Interviewer: Let's open on the surface the binder covers. The target is a NIPSNAP family protein from Bacillota, and the covered face is part helix, part strand.
Target sequence: MIYELRTYYIKPGKMVDIHNRFSNLTIDLFKKHGMNILDFWEDAEGKNIIYYIIEHKDMEAREQHFNSFKKDPEWIEGKRISELNGPIVEKVESVFMKRVPYSPFNKTV
Starting binder, a 72-residue minibinder: NLNPMEKIIIEILIEILAKAIIEIMKIMKEYEKQGMENSIAYKILKAIAEAFQEILYKLVELDDEDDGYTKG
What holds the two together?

Designer: Two zones. The binder's two helices lie on the target's P73, I76 and their charged neighbors: I14, A18, I21, I22 and L56 bring grease, while E15 pairs with R80 and E61 with target K71. Then the binder's C-terminal tail runs along the strands, where the backbones of T70, K71 and G72 hydrogen-bond to R6, Y8, R21 and T26. Both chains have a K71, so I'll say whose I mean. The structures are computed, and the binding changes are likewise a model's predictions, not observations.

Interviewer: First step: E15→D and L56→G on the helices, Y69→M in the tail. Give me a call: keep, cut, or indifferent?

Designer: Cut; predicted binding worsens by a large margin, so the template stays. E15 makes a salt bridge to R80, L56 packs on P73 and I76, and Y69 has no steady contact. The variant's pose is too uncertain to read new contacts from. Glycine has no side chain to cover P73 and I76, which probably hurts, but the three mutations can't be separated.

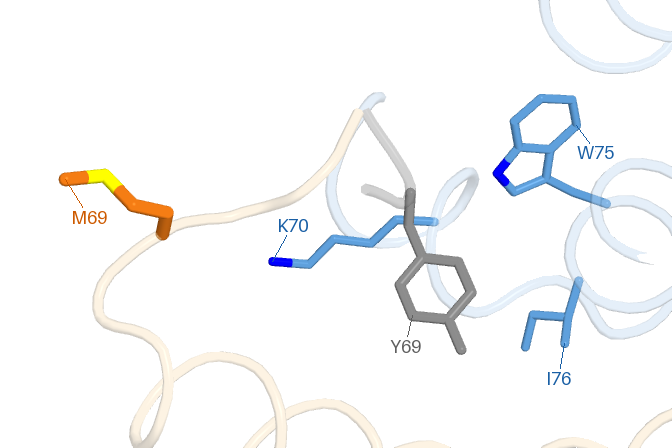
Y69→M near target residues K70, W75 and I76, with the old side chain gray, the new one orange and the target blue; the variant is laid onto the earlier pose. These views use one predicted model apiece and draw its polar contacts as dashes; the discussion ignores those that don't recur across predictions.

Interviewer: Next, L56→H, E61→D and G72→S, the last at the very end of the tail. Does this variant retain less affinity for the target than the template?

Designer: Yes, it is predicted to retain far less, and the template is unchanged. L56 is the greasy contact to P73 and I76, E61 packs on target K71 and pairs with its charge, and G72's backbone bonds to Y8, R21 and T26. The new pose is again unreliable. Polar histidine is likely a poor match for the P73 and I76 patch, though that is only one of three suspects.

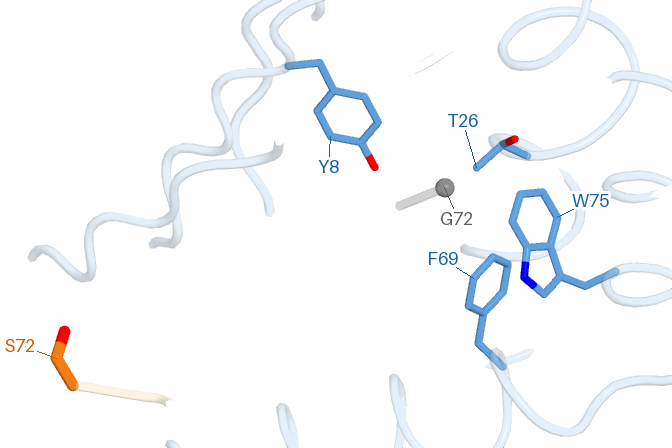
G72→S near target residues Y8, T26, F69 and W75, with the variant laid onto the earlier pose.

Interviewer: I22→Y on the first helix, Y57→F on the second, K71→L in the tail. Does this variant enhance binding to the target?

Designer: No, binding is predicted to be about unaltered, and the template stays. Y22 keeps E74 and E77 but loses P73. F57 still packs on target K71, as Y57 does. L71 gives up V89, V92 and a backbone bond to R21, and takes F66, F69 and a backbone bond to Y8 instead. The tail seems to swap one greasy footing for another, which may be why little changes.

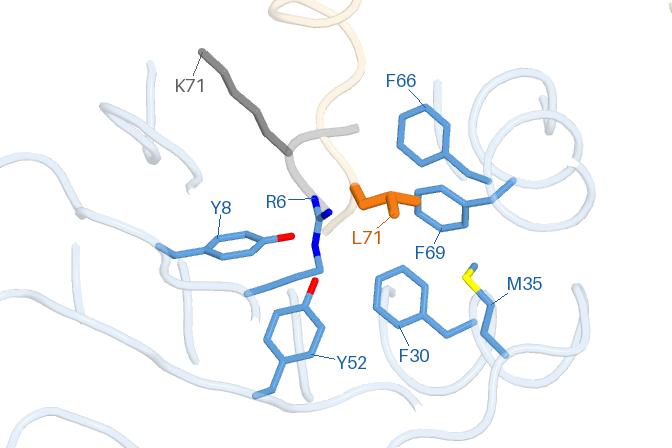
K71→L near target residues R6, Y8, F30, M35, Y52, F66 and F69.

Interviewer: E61→Q on the second helix and Y69→W in the tail. Is that expected to be affinity-enhancing or affinity-reducing?

Designer: Expected to be reducing, plainly, so the template holds. E61 both packs on target K71 and forms a salt bridge with it; Y69 touches nothing steadily. There is no dependable pose for the variant. Glutamine is neutral and can't form that salt bridge, a likely cost, but the tryptophan may share the blame.

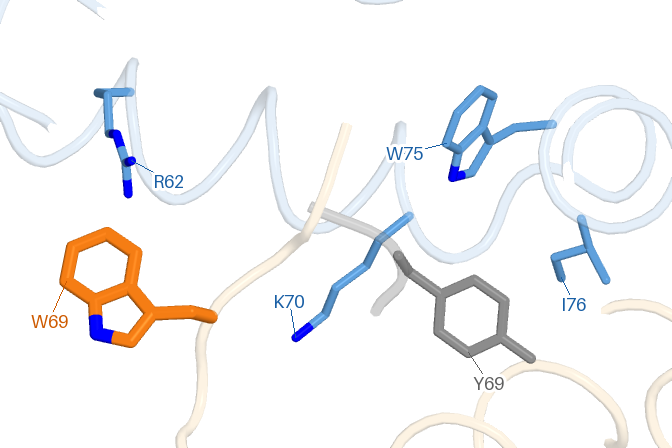
Y69→W near target residues R62, K70, W75 and I76, with the variant laid onto the earlier pose.

Interviewer: Y69→W again, now with I14→A on the first helix. Keep, cut, or indifferent?

Designer: Cut; predicted binding worsens, and the template remains. I14 packs on I76, and alanine offers much less surface for that. Y69 still starts without a steady contact, and the model gives no trustworthy view of W69. The lost grease at 14 is a reasonable inference, not an isolated effect.

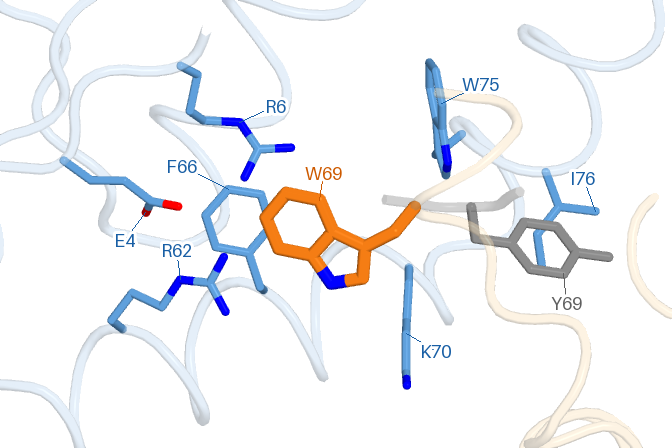
Y69→W near target residues E4, R6, R62, F66, K70, W75 and I76, with the variant laid onto the earlier pose.

Interviewer: I22→V on the first helix, with T70→L and G72→F in the tail. Does this variant retain less affinity than the template?

Designer: No, it is predicted to hold far more, and it becomes the new template. V22 keeps all of I22's contacts: P73, E74 and E77. L70 keeps the backbone bond to R6 and adds packing on F66. F72 keeps only the bond to R21, losing those to Y8 and T26, but its ring now packs on F30, F66, F69 and W75. Elsewhere M25 reaches E74, and the side chain of binder K71 bonds to the backbone of E90. The new greasy, aromatic contact in the tail probably drives the gain, though the three mutations arrive together.

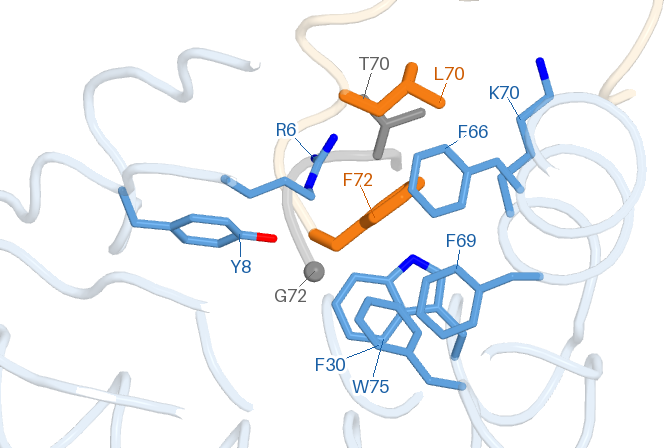
G72→F and T70→L near target residues R6, Y8, F30, F66, F69, K70 and W75.

Interviewer: On that template, E15→Q and Q53→E, one on each helix. Does this variant enhance binding?

Designer: No, predicted binding is about the same, and the template stays. In this template's pose E15 packs on R80 without a listed salt bridge, and Q15 packs there too. Residue 53 only grazes P73 either way. E61 loses its packing on target K71. With no salt bridge at 15 to lose, dropping the charge there may cost little.

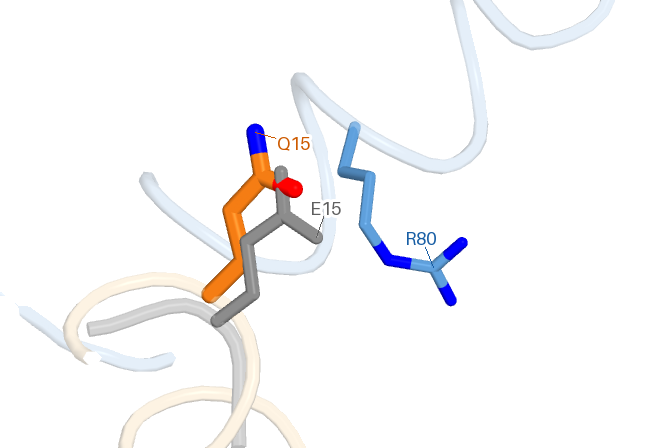
E15→Q near target residue R80.

Interviewer: L56→T on the second helix and F72→N at the tail's end. Enhancing or reducing?

Designer: Expected to be reducing, and strongly; the template stands. T56 only brushes target K71 and I76, where L56 packs on P73 and I76. N72 leaves the aromatic cluster of F30, F66, F69 and W75, loses the backbone bond to R21, and lands on K79. Q53 picks up P73, but binder K71 drops V89 and its bond to E90. Both mutations trade grease for polarity on greasy ground, so either or both could be responsible.

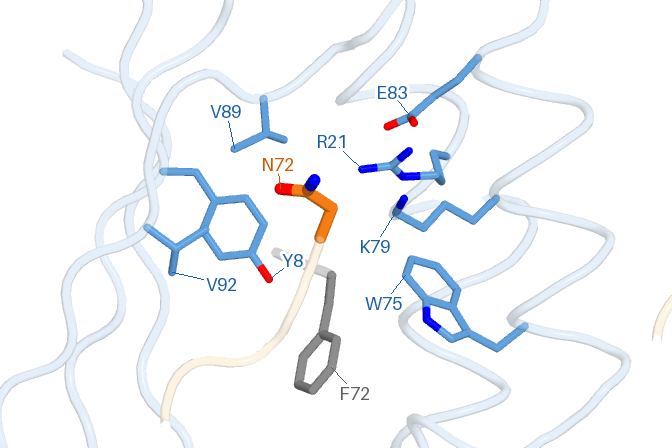
F72→N near target residues Y8, R21, W75, K79, E83, V89 and V92.

Interviewer: V22→R, E61→D and K71→V, spread over both helices and the tail. Give me a call.

Designer: Cut; predicted binding falls by a large margin, and the template stays. R22 still touches P73, E74 and E77. D61 keeps the salt bridge to target K71 but not the packing. V71 keeps V89 and V92 but can't make the side-chain bond to E90. Nearby, M25 loses E74, Y69 loses E93 and F72 loses W75, while L70 gains K70 and F72 a backbone bond to Y8. These contacts don't fully explain so large a drop, and nothing here isolates a culprit.

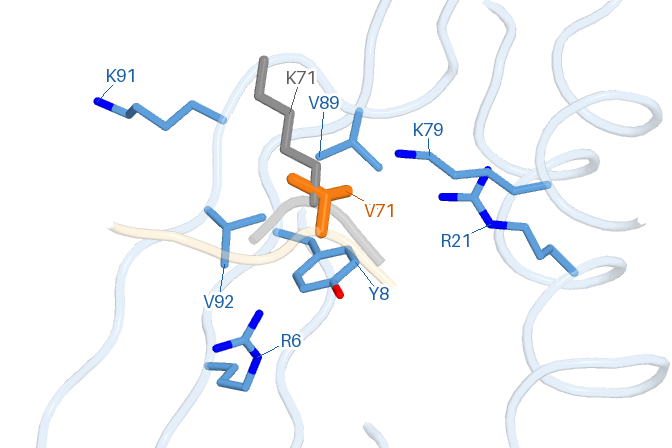
K71→V near target residues R6, Y8, R21, K79, V89, K91 and V92.

Interviewer: Y57→Q on the second helix and E65→R in the loop after it. Does this variant retain less affinity than the template?

Designer: No, it is predicted to retain about the same, so nothing carries forward. Q57 packs on target K71 just as Y57 does, and residue 65 has no steady contact before or after. The contact at 57 apparently doesn't need an aromatic ring.

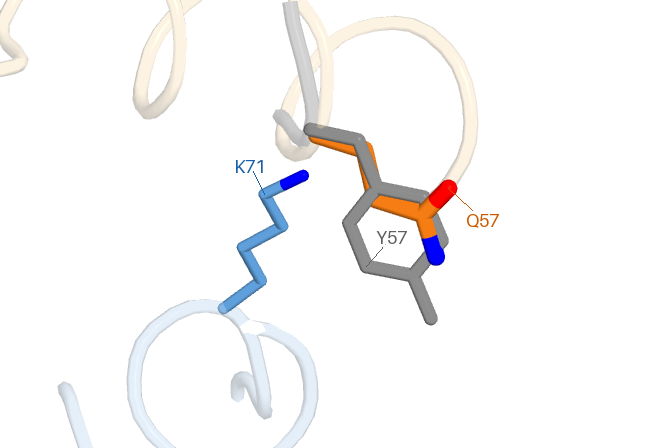
Y57→Q near target residue K71.

Interviewer: M25→L, E61→D and G68→P: one on each helix, one in the loop. Does this variant enhance binding?

Designer: No, predicted binding is essentially unaltered, and the template stays. L25 loses M25's contact with E74. D61 keeps the salt bridge to target K71 without the packing. P68 gains a backbone bond to R62, which G68 only grazes, and Y69 gains one to R6. Small losses and gains may cancel here.

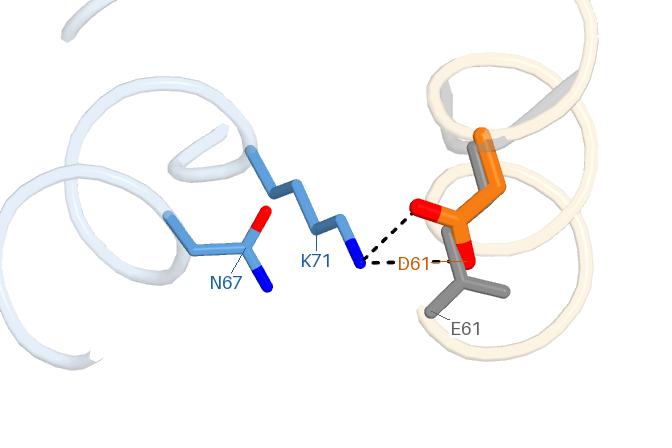
E61→D near target residues N67 and K71.

Interviewer: D66→V, D67→A and K71→A, all in the tail. Enhancing or reducing?

Designer: Expected to be neither, and the template is kept. Residue 66 makes no steady contact either way, and A67 just grazes K70. A71 loses V89, V92 and the bond to E90, taking a backbone bond to R6 and packing on K70. The whole pose shifts: Y69 leaves E93 for K79 and E83, while L70 trades R6 and F66 for K70. The tail seems able to find a substitute footing, though the shift makes contact-by-contact reading shaky.

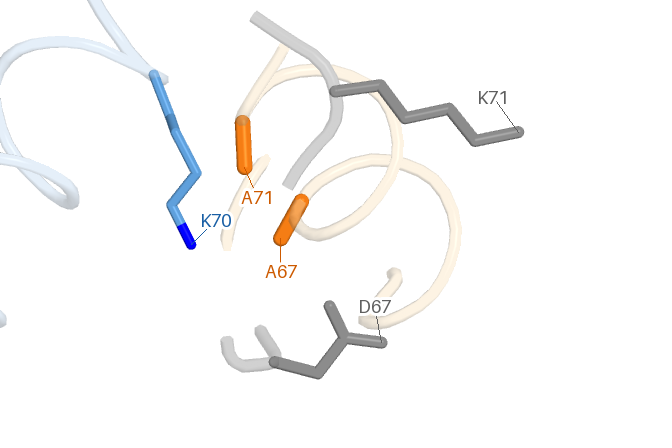
K71→A and D67→A near target residue K70, with the old binder laid onto the new pose.

Interviewer: Y57→N and E61→D, neighbors on the second helix. Keep, cut, or indifferent?

Designer: Keep; predicted binding improves, and this is the new template. N57 still packs on target K71. D61 holds the salt bridge to that lysine, though it no longer packs on it. Q53's side chain gains a hydrogen bond to the backbone of target K71. That extra bond may contribute, but neither mutation can be credited alone.

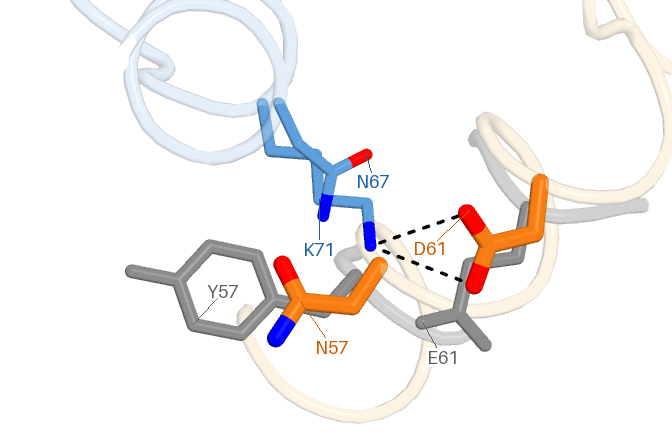
E61→D and Y57→N near target residues N67 and K71.

Interviewer: On the updated template, E50→D on the second helix, then E65→V and K71→A further along. Does this variant retain less affinity?

Designer: No, it is predicted to retain about the same, so the template stays. Residue 50 has no steady contact before or after, and V65 only grazes K70. A71 keeps V89 and gains a backbone bond to R21, but loses V92 and the bond to E90. D67 now packs on F66 and pairs with K70, and L70 reaches K70 as Y69 lets go of E93. The new acid-lysine pair may help offset what the lysine gave.

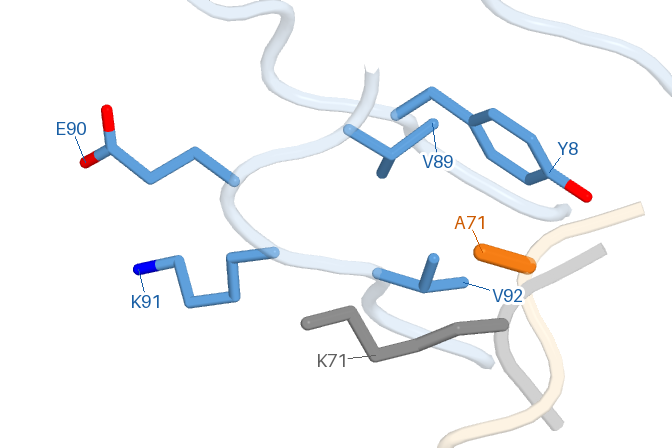
K71→A near target residues Y8, V89, E90, K91 and V92.

Interviewer: A18→M on the first helix, with K71→E and F72→W at the tail's end. Does this variant enhance binding?

Designer: No, it is predicted to reduce binding sharply, and the template holds. A18 packs on P73 and I76. Binder K71 sits on V89 and V92 and bonds to E90. F72 packs on R6, F30, F66, F69 and W75. The variant's pose can't be relied on. K71→E puts a negative charge where the binder had a positive one, close to acidic E90, a plausible problem; the bulkier residues at 18 and 72 are equally open suspects.

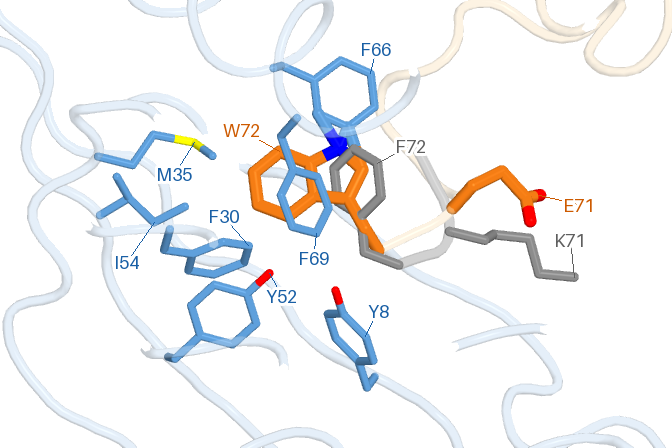
F72→W and K71→E near target residues Y8, F30, M35, Y52, I54, F66 and F69.

Interviewer: N3→S near the start of the chain and L70→D in the tail. Enhancing or reducing?

Designer: Expected to be neither, and the template is unchanged. Residue 3 makes no steady contact in either version. D70 loses the packing on F66 but keeps the backbone bond to R6. That surviving bond doesn't depend on the side chain's character, which may be why the swap is tolerated.

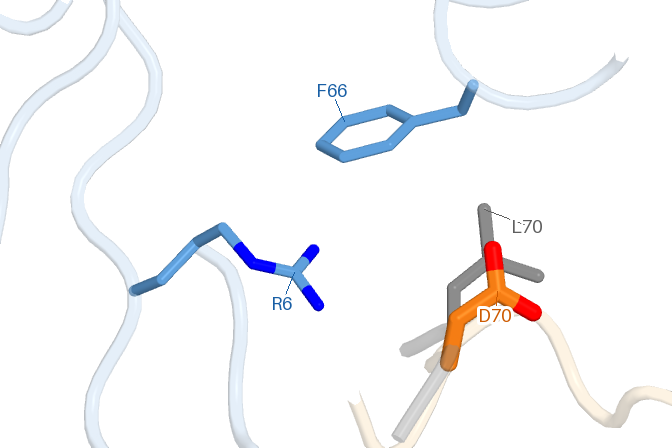
L70→D near target residues R6 and F66.

Interviewer: A18→K and K19→E on the first helix, Y69→I in the tail. Your call?

Designer: Cut; predicted binding drops heavily, and the template stays. A18 packs on P73 and I76, K19 on E77 although R80's like charge is close, and Y69 on V92 and E93. The model offers no firm pose for the replacements. A charged lysine is probably unwelcome against P73 and I76, but the other two mutations may matter as much.

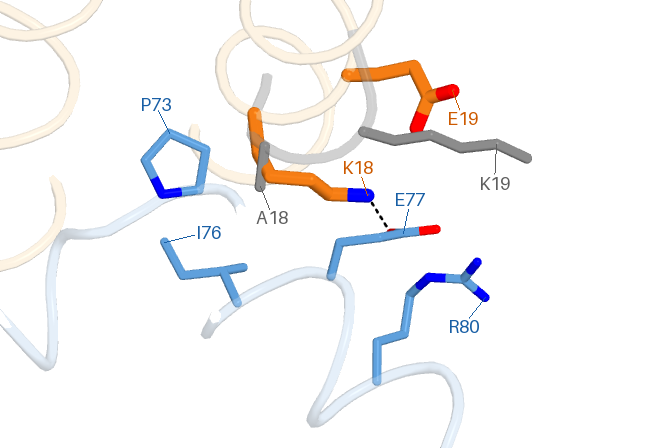
A18→K and K19→E near target residues P73, I76, E77 and R80.

Interviewer: G68→P and L70→D, both in the tail. Does this variant retain less affinity than the template?

Designer: No, it is predicted to retain about the same, so it isn't carried forward. P68 loses the backbone bond to R62. D70 keeps its backbone bond to R6 and its packing on F66, and adds salt bridges to R62 and K70. Y69 loses E93 and F72 loses R6. The new charge pairs may roughly pay for those losses.

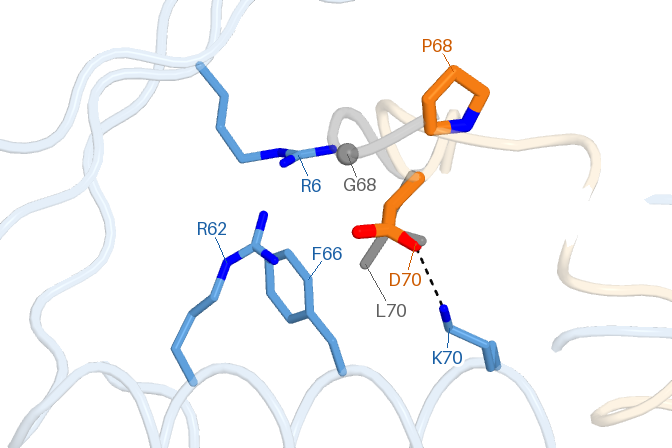
L70→D and G68→P near target residues R6, R62, F66 and K70.

Interviewer: So which design is the overall best?

Designer: The one carrying I22→V, Y57→N, E61→D, T70→L and G72→F. It is predicted to bind far better than the starting design, with a confident modelled interface. Whether it really binds is unknown.
Final binder: NLNPMEKIIIEILIEILAKAIVEIMKIMKEYEKQGMENSIAYKILKAIAEAFQEILNKLVDLDDEDDGYLKF

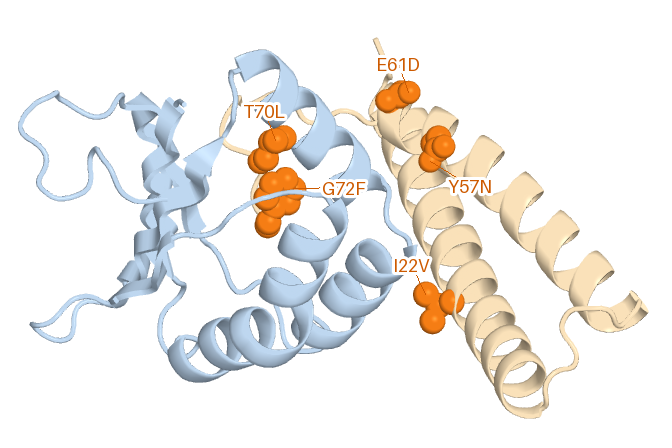
The whole final complex, with the target pale blue, the binder pale orange and the side chains that differ from the start as orange spheres.

Interviewer: What does this target want from a binder, then?

Designer: On the helices, the predictions favor grease of the right size over P73 and I76: I14, a small A18, I21 and L56. Every variant that changes 14, 18 or 56 is predicted to lose affinity, though always alongside other mutations. Position 22 seems to accept isoleucine, valine or tyrosine; arginine appears only in a losing set.

Around target K71, they favor an acid at 61. Aspartate and glutamate both keep the salt bridge, and neutral glutamine appears only in a weaker variant. Position 57 is forgiving: tyrosine, phenylalanine, glutamine and asparagine all pack there.

In the tail, phenylalanine at 72 looks best placed among F30, F66, F69 and W75. Serine, asparagine and tryptophan there all sit in losing combinations, so avoid polarity and don't assume a larger ring will do. Keep Y69 too: methionine, tryptophan and isoleucine all come with losses, never in isolation. Position 70 tolerates leucine or aspartate. At 71, leucine and alanine are predicted to be neutral within their sets, while valine and glutamate fall in poor ones, so lysine is the safe choice, not a proven need.